Antibody Fv variants against a bacterial DUF86 domain-containing protein

The target is a bacterial DUF86 domain-containing protein, or possibly one domain of it. The site combines helical surface with adjoining loops and offers a mix of hydrophobic, amide and charged side chains.

Target sequence: MDNEVVLNKLESLRRCLNRIQSKTPESYELLANDYDLQDIIVLNLERAIQTCVDIALHIISTQEINVPDTMSKAFFALTNAGLLNQETAERMAKAVGFRNTAVHAYQELDWQIIYSIITLRLDDFKAFAKQMYDLMEQQQPDKP

Starting Fv: VH: QVQLQQPGTDLVKPGASVKLSCKASGYNLIPVLFHWVKQRPGQGLEWIGNISPRFGEVNQNEKFKNKATLTVDKSSSTAYMHLSSLTSEDSAVYYCAIVHGIKFYWGQGTTLTVSS VL: DIVMTQSQKFMSTSVGDRVSVTCKASQNVEGYLAWYQQKPGQSPKALIYSATKRYSGVPDRFTGSGSGTDFTLTISDVQSEDLTEYFCEQHLFARLTFGGGTKLEIK

The predicted pose of the binder on its target:
């Protein structure tokens, strides 16, 4: 893997997650009634998901791993190679499903569901990021 | 290259338990995933489960949830499968396998005989 | 679970012939499909990965084809050592399932 590319993407992910946490209101009703918060939360959630997919695809492209046909399957390709645990792969694949729904049906979003993701499921993204960071350190890809 | 060492045979009595081993050598085994596969005489291959030394995570075929317990010793690069309450239906060859890159490497298998 | 079906348990062929072994998956396996050869008393030997790519050292008379749910292993110019058993395997979700196997026999 390219260490600089992975670190840059991990930092981008960290910024997205911090932005979501800093803007998460105290209730879903406050989110549902504030168009500015809605825009900030959905944009950063979509970016966080896309960045995780991009990290997975980068690792796949730089290693001898079977190339998946869909973005959600990229995480299982990592699991097959022993690079990501099964539970995190499953949770990240579900996140791609939400991203696809949010992009195509924004006006029909259930803000209770979005609120539950940003309050209860951000740890899934953090677990993915930690496993990718630890992988990068263990492999030491820039050894002289 | 990667090599997997399994004991060739094991003979046990019905009702007993056995612990099968699979030692990997010649490779840095982090990250890898150990798979276990059962093959009865004249039958096809049946996936039992896998274990990740890096994560300690076990994923199992539901059929074997109460039969097989998977463990691993990182320091010796050895995966283990404990089979409990043995019956004649457990008489089989048990393979271990790992993925290295895109290639599967298979052990030679342990032939387990449960005398009825 | 993804079920892998090899509808023919036995196939008769002759040295020098062309034979095709088929495998059907119960759902799209997205190219996470492998073919194996197994001789009696031996561990499985991998022939094909990603549905169509040969492992290093596998003779070019072995060809994998197909996608999605329908896959074929073709052996051209069959040799006497090829008269053994072949099975497919999928690992799409890091969980393995196998076809029942197809034994090639002399005609």
């Amino acid at each position: 893997m390219d260490n600089e590319v992975v670190l840059n993407k991990l930092e981008s992910l960290r910024r997205c997650l911090n932005r979501i946490q800093s803007k998460t209101p105290e209730s879903y009703e406050l989110l549902a009634n504030d168009y500015d918060l809605q825009d900030i939360i959905v944009l950063n959630l979509e970016r966080a998901i896309q960045t995780c997919v991009d990290i997975a695809l980068h690792i796949i492209s730089t290693q001898e791993i079977n190339v998946p046909d869909t973005m959600s399957k990229a995480f299982f390709a990592l699991t097959n190679a022993g690079l990501l645990n099964q539970e995190t792969a499953e949770r990240m694949a579900k996140a791609v499903g939400f991203r696809n729904t949010a992009v195509h049906a924004y006006q029909e979003l259930d803000w209770q569901i979005i609120y539950s993701i940003i309050t209860l499921r951000l740890d899934d993204f953090k677990a993915f990021a930690k496993q990718m960071y630890d992988l990068m350190e263990q492999q030491q890809p820039d050894k002289p | 290259q990667v090599q997997l060492q399994q004991p060739g045979t094991d003979l046990v009595k019905p009702g007993a338990s056995v612990k099968l081993s699979c030692k990997a050598s010649g490779y840095n085994l982090i990250p890898v995933l150990f798979h276990w596969v059962k093959q009865r005489p004249g039958q096809g291959l049946e996936w039992i489960g896998n274990i990740s030394p890096r994560f300690g995570e076990v994923n199992q075929n539901e059929k074997f949830k109460n039969k097989a317990t998977l463990t691993v010793d990182k320091s010796s690069s050895t995966a283990y499968m404990h089979l409990s309450s043995l019956t004649s239906e457990d008489s089989a060859v048990y393979y271990c396998a790992i993925v290295h890159g895109i290639k599967f490497y298979w052990g030679q298998g342990t032939t387990l005989t449960v005398s009825s | 679970d993804i079920v892998m079906t090899q509808s023919q348990k036995f196939m008769s062929t002759s040295v020098g012939d062309r034979v095709s072994v088929t495998c059907k998956a119960s759902q799209n396996v997205e190219g996470y499909l492998a073919w194996y050869q197994q001789k009696p008393g031996q561990s499985p030997k991998a022939l094909i990965y990603s549905a169509t790519k040969r492992y290093s050292g596998v003779p070019d008379r072995f060809t994998g084809s197909g996608s999605g749910t329908d896959f074929t292993l073709t052996i051209s110019d069959v040799q006497s050592e090829d008269l053994t058993e072949y099975f497919c395997e999928q690992h799409l979700f890091a969980r393995l399932t196998f076809g029942g196997g197809t034994k090639l026999e002399i005609k």

Binder residues carry the prefix H: (heavy chain) or L: (light chain), and unprefixed residues belong to the target. Numbering is sequential along each chain and follows no antibody scheme. All structures and effects described here are model predictions, untested by experiment. Each variant is built on and compared with the reference, the best design so far, which is initially the starting Fv.

The first variant has valine in place of L:Tyr32, threonine in place of L:Ser50 and isoleucine in place of L:Phe93. The tyrosine and serine both hydrogen-bond to Asn66, and the phenylalanine lies against Lys73 and Phe76. Predicted binding is greatly reduced, and no reliable pose emerges. Losing two aromatic rings may strip away too much contact surface.

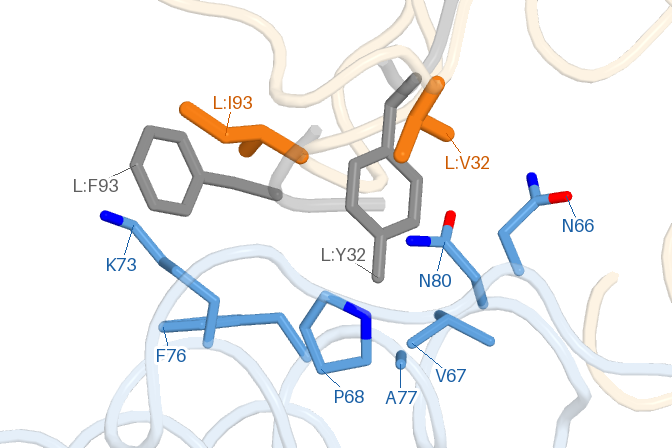
Valine at L:32 and isoleucine at L:93 are overlaid on the reference pose near Asn66, Lys73 and Phe76, with old side chains gray, new ones orange and target residues blue. Dashes in these pictures mark polar contacts in a single prediction; the text counts only contacts that most of the models share.

Next come asparagine in place of H:Glu57, which hydrogen-bonds to the backbone of Gln86 and Glu87, and leucine in place of L:Ser50, a partner of Asn66. This variant ranks far lower and cannot be placed with confidence. Asparagine has less reach than glutamate and leucine has no hydroxyl, so either polar contact could be at stake.

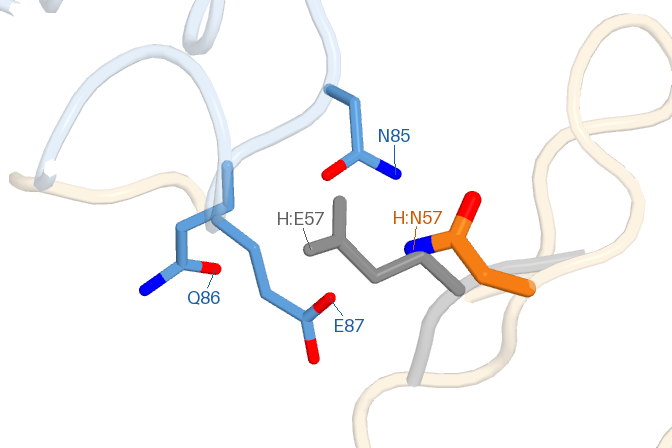
Asparagine at H:57 is shown with Asn85, Gln86 and Glu87.

Another variant combines leucine in place of H:Phe55 with phenylalanine in place of both L:His91 and L:Leu92. H:Phe55 covers Leu83 through Asn85 and Gln131, the L:His91 backbone bonds to Asn80, and L:Leu92 touches Lys73. The predicted effect is strongly negative, with no dependable pose. The cause may be the lost heavy-chain ring, crowding in CDR-L3, or both.

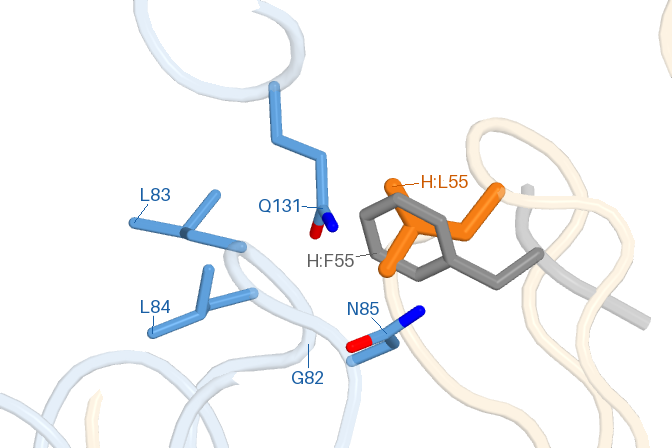
Leucine at H:55 is shown with Leu83, Leu84, Asn85 and Gln131.

Serine in place of H:Gly101 is paired with tryptophan in place of L:Gly31. The first glycine only grazes Glu64, and the second has no consistent target contact. Predicted binding is much weaker, and the pose is uncertain. Lost contacts do not explain this, though the loops may depend on glycine's small size or flexibility.

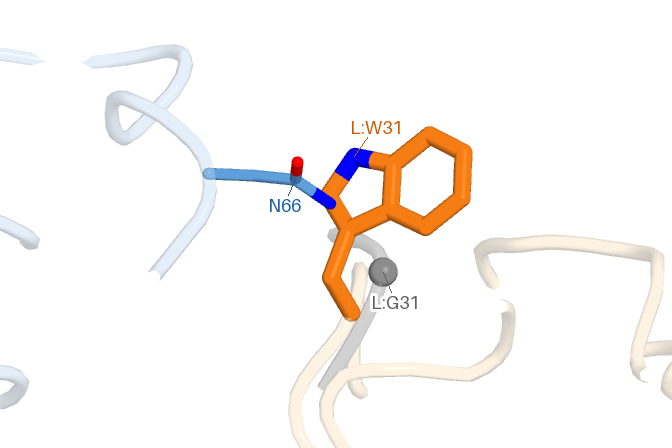
Tryptophan at L:31 is shown with Asn66.

With leucine in place of H:Val32 and methionine in place of L:Tyr32, a marginal contact at Gly82 changes along with the ring lying on Asn66 and Ala77. The variant ranks lower and has no trustworthy pose. Flexible methionine may be a poor substitute for a flat ring.

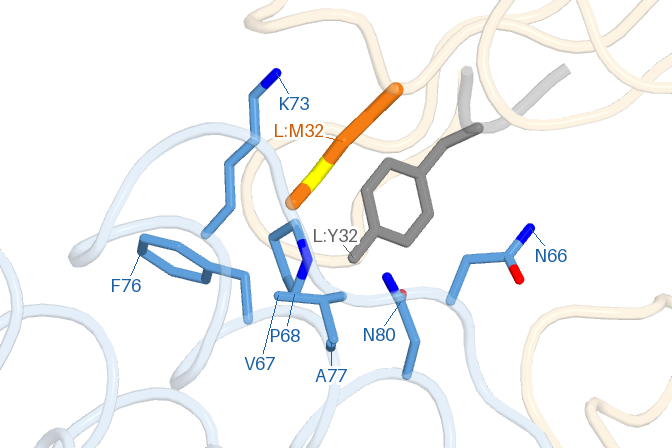
Methionine at L:32 is shown with Asn66, Pro68, Ala77 and Asn80.

Isoleucine in place of H:Arg54 comes with threonine in place of L:Gly31, which has no regular partner. The arginine hydrogen-bonds to the backbone of Leu83 and Gln131 and rests on Leu135. This Fv is predicted to bind far worse, and its placement is unresolved. Isoleucine cannot donate those hydrogen bonds, although the glycine mutation may also contribute.

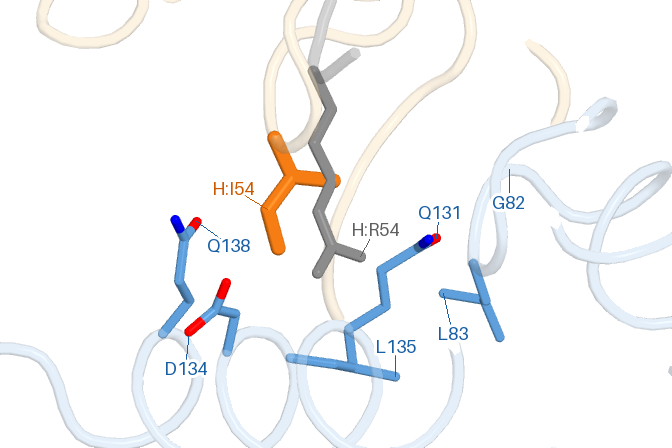
Isoleucine at H:54 is shown with Leu83, Gln131 and Leu135.

Three light-chain mutations follow: aspartate in place of L:Glu30, tryptophan in place of L:Tyr32 and histidine in place of L:Ser50. The glutamate forms a salt bridge with Lys73 while sitting near the like-charged Asp69, and the other two bond to Asn66. Predicted binding is sharply reduced, with no convincing pose. Two larger side chains may overfill the space around Asn66.

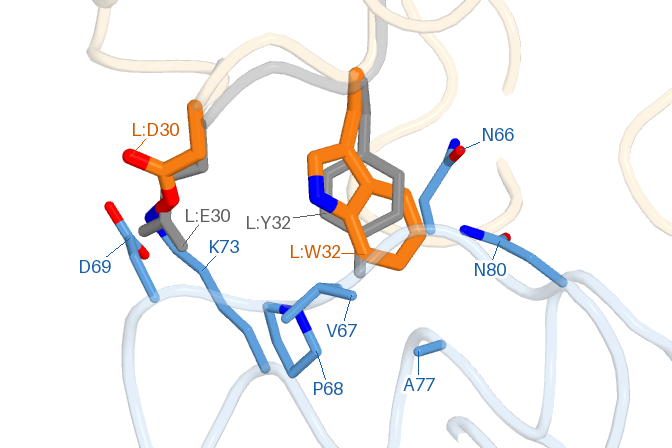
Tryptophan at L:32 and aspartate at L:30 are shown with Asn66, Asp69, Lys73 and Ala77.

A heavy-chain variant has aspartate in place of H:Glu57, which spans Asn85 to Glu87, and serine in place of H:Ile102, which lies against Glu64 and Ile65. Predicted binding is weaker. The aspartate keeps only the bond to the Gln86 backbone, and the serine merely brushes Glu64 through Asn66. Both shorter side chains lose contact, so the cost cannot be assigned to one.

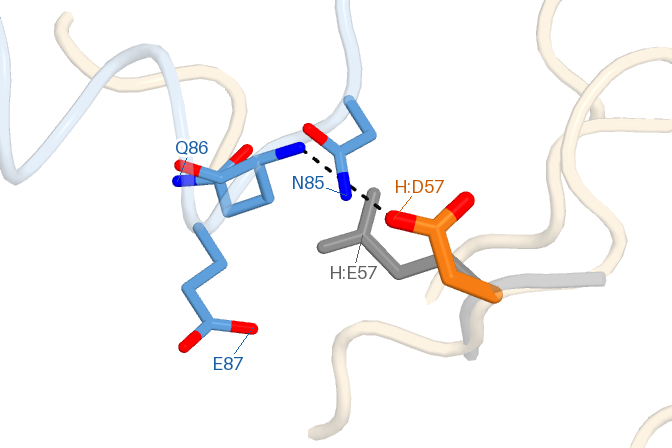
Aspartate at H:57 is shown with Asn85, Gln86 and Glu87.

Asparagine in place of H:Arg54 and leucine in place of L:Tyr32 change the residues that bond to the target backbone at Leu83 and Gln131, and at Asn66, respectively. The result ranks much lower, without a settled pose. Asparagine is probably too short to stand in for arginine, and leucine lacks an aromatic face.

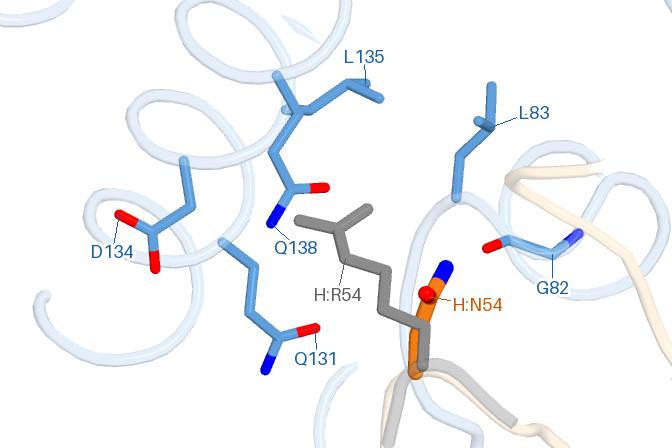
Asparagine at H:54 is overlaid on the reference pose near Leu83, Gln131 and Leu135.

Next, asparagine in place of H:Pro31 accompanies phenylalanine in place of L:Tyr32. The proline touches Gly82 and Leu83, while the tyrosine contacts Ala77 and bonds to the Asn66 backbone. Predicted binding is greatly improved, and this variant becomes the reference. H:Asn31 keeps the Leu83 contact and adds a hydrogen bond to Gln138. L:Phe32 gives up the hydroxyl bond but packs against Asn66, Pro68, Ala77 and Asn80. Elsewhere, H:Glu57 gains a bond to Asn85, and L:Glu30 bonds to Thr70. A ring of this size seems to matter more than its hydroxyl, although the two mutations share the credit.

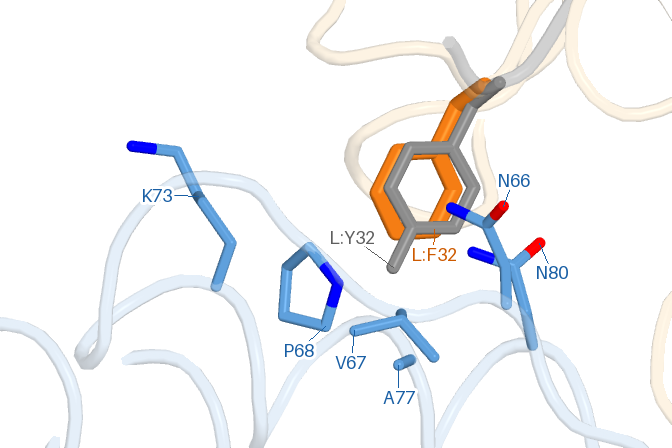
Phenylalanine at L:32 is shown with Asn66, Pro68, Ala77 and Asn80.

Threonine in place of H:Ile30, which only skims Gln138, is combined with serine in place of H:Ile102, now lying against Asn66. The predicted effect is positive, and both mutations are carried forward. The threonine packs against Gln138, while the serine bonds to the Glu64 backbone and contacts Ile65 and Asn66. A small hydroxyl side chain plausibly suits this exposed backbone. The same serine appeared in a lower-ranking variant, so its value may depend on context, or the accompanying mutations may decide both results.

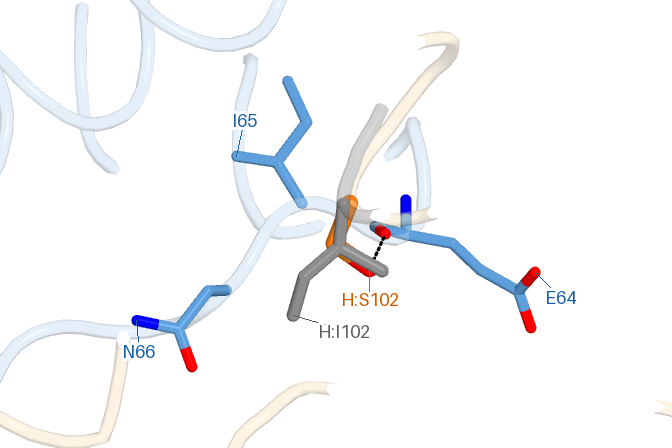
Serine at H:102 is shown with Glu64, Ile65 and Asn66.

Proline in place of H:Asn31 is then tried with aspartate in place of both H:Ser102 and L:Phe93. The old residues engage Leu83 and Gln138, Glu64 through Asn66, and Lys73 and Phe76, respectively. The variant is predicted to bind much worse. Proline loses the Gln138 bond, and H:Asp102 makes backbone bonds but brings negative charge near Glu64. L:Asp93 forms a salt bridge with Lys73 as L:Glu30 loses its own, so the new ion pair probably just replaces the old one at the price of an aromatic ring.

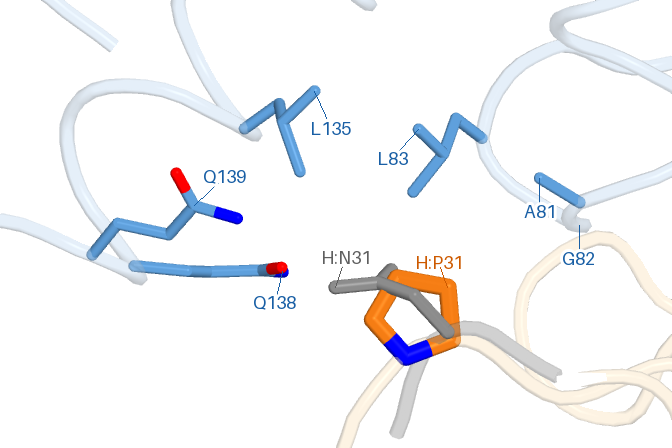
Proline at H:31 is shown with Leu83, Leu135 and Gln138.

Another combination is arginine in place of H:Gly101, tyrosine in place of L:Ser50 and glutamine in place of L:Ala94. The glycine lightly touches Gln63 through Ile65 and Ala81, the serine bonds to Asn66, and the alanine sits against Asn80. Predicted binding is far weaker, and no pose is well supported. All three mutations add bulk where there may be little room.

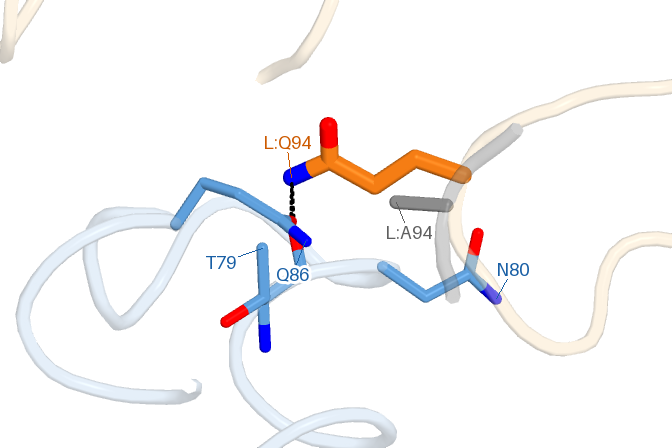
Glutamine at L:94 is shown with Thr79, Asn80 and Gln86.

Threonine in place of H:Val99 comes with isoleucine in place of L:Leu92 and tyrosine in place of L:Arg95. The valine touches Asn80, the leucine touches Lys73, and the arginine has no lasting target contact. This variant ranks higher and becomes the reference. Threonine keeps valine's shape while adding a hydrogen bond to the Asn80 backbone, a plausible source of the gain, though it is not isolated. The isoleucine stays on Lys73, and the tyrosine makes no steady contact. Nearby, the L:Gly31 backbone now bonds to Asn66 and L:Phe32 reaches Lys73, while L:Glu30 loses some contact with Asn66 and Thr70.

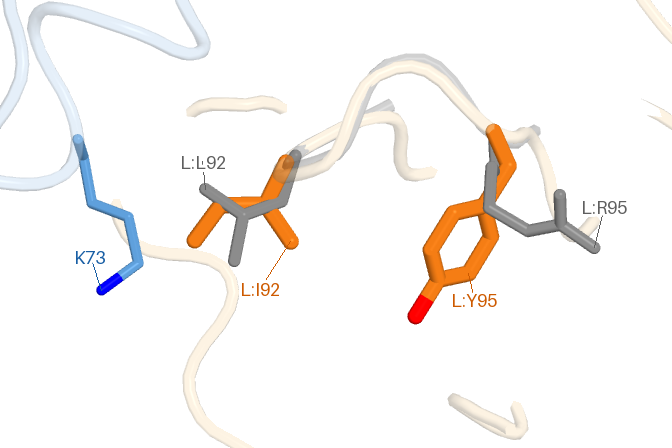
Isoleucine at L:92 and tyrosine at L:95 are shown with Lys73.

Glutamate in place of both H:Arg54 and L:Gly31 is combined with histidine in place of H:Asn59. The arginine engages Gln131 and Leu135, the glycine backbone bonds to Asn66, and the asparagine rests on Gln86. The predicted effect is heavily negative, leaving no credible pose. Glutamate cannot replace arginine as a hydrogen-bond donor, and both new acids may be repelled by target carboxylates such as Asp134 and Asp69.

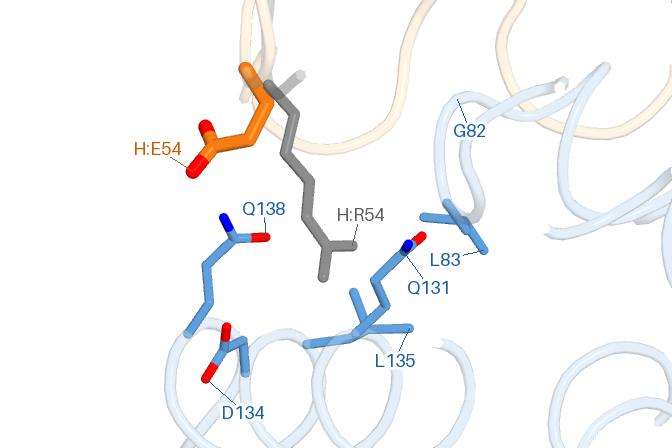
Glutamate at H:54 is overlaid on the reference pose near Gln131, Asp134 and Leu135.

Leucine in place of H:Ser102 and asparagine in place of L:Gly31 alter residues that hydrogen-bond to Glu64 and Asn66, respectively. Predicted binding is reduced. The leucine touches Glu64 and Ile65 without hydrogen bonding, and the asparagine bonds to the Val67 backbone instead of Asn66. That new bond apparently does not make up for those lost.

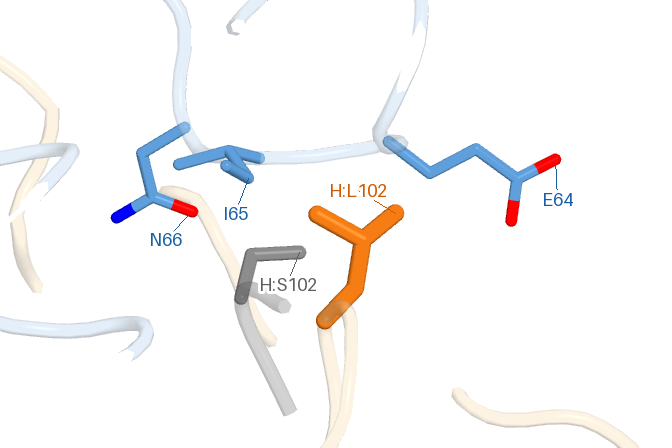
Leucine at H:102 is shown with Glu64, Ile65 and Asn66.

The best design overall carries H:Thr30, H:Asn31, H:Thr99, H:Ser102, L:Phe32, L:Ile92 and L:Tyr95. It ranks far above the starting Fv, and its interface is modelled with confidence.

Final Fv: VH: QVQLQQPGTDLVKPGASVKLSCKASGYNLTNVLFHWVKQRPGQGLEWIGNISPRFGEVNQNEKFKNKATLTVDKSSSTAYMHLSSLTSEDSAVYYCAITHGSKFYWGQGTTLTVSS VL: DIVMTQSQKFMSTSVGDRVSVTCKASQNVEGFLAWYQQKPGQSPKALIYSATKRYSGVPDRFTGSGSGTDFTLTISDVQSEDLTEYFCEQHIFAYLTFGGGTKLEIK

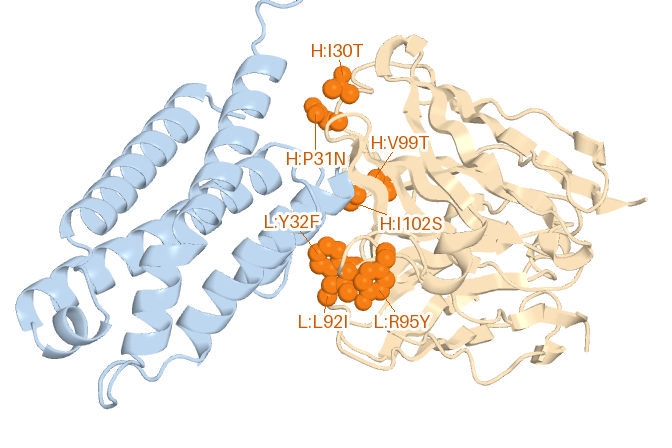
The final complex is shown with the target pale blue, the binder pale orange and the side chains that differ from the start as orange spheres.

The predictions favor aromatic rings on three patches: L:Phe32 over Asn66, Pro68, Lys73 and Ala77, L:Phe93 against Lys73 and Phe76, and H:Phe55 across Leu83 through Asn85. They also favor hydrogen bonds to the target backbone, made by long side chains at H:Arg54 (to Gln131) and H:Glu57 (to Gln86 and Glu87) and by small hydroxyl side chains at H:Thr99 (to Asn80) and H:Ser102 (to Glu64). An amide at H:31 reaches Gln138, and H:Lys103 forms a salt bridge with Glu64.

The predictions disfavor replacing those rings with aliphatic or acidic side chains, shortening H:Arg54 or H:Glu57, and enlarging L:Gly31, H:Gly101, L:Ser50 or L:Ala94. Added negative charge also looks unpromising beside this site's acidic residues. Because every variant combines mutations, these preferences are inferences from the overall pattern, and no single mutation's contribution is established.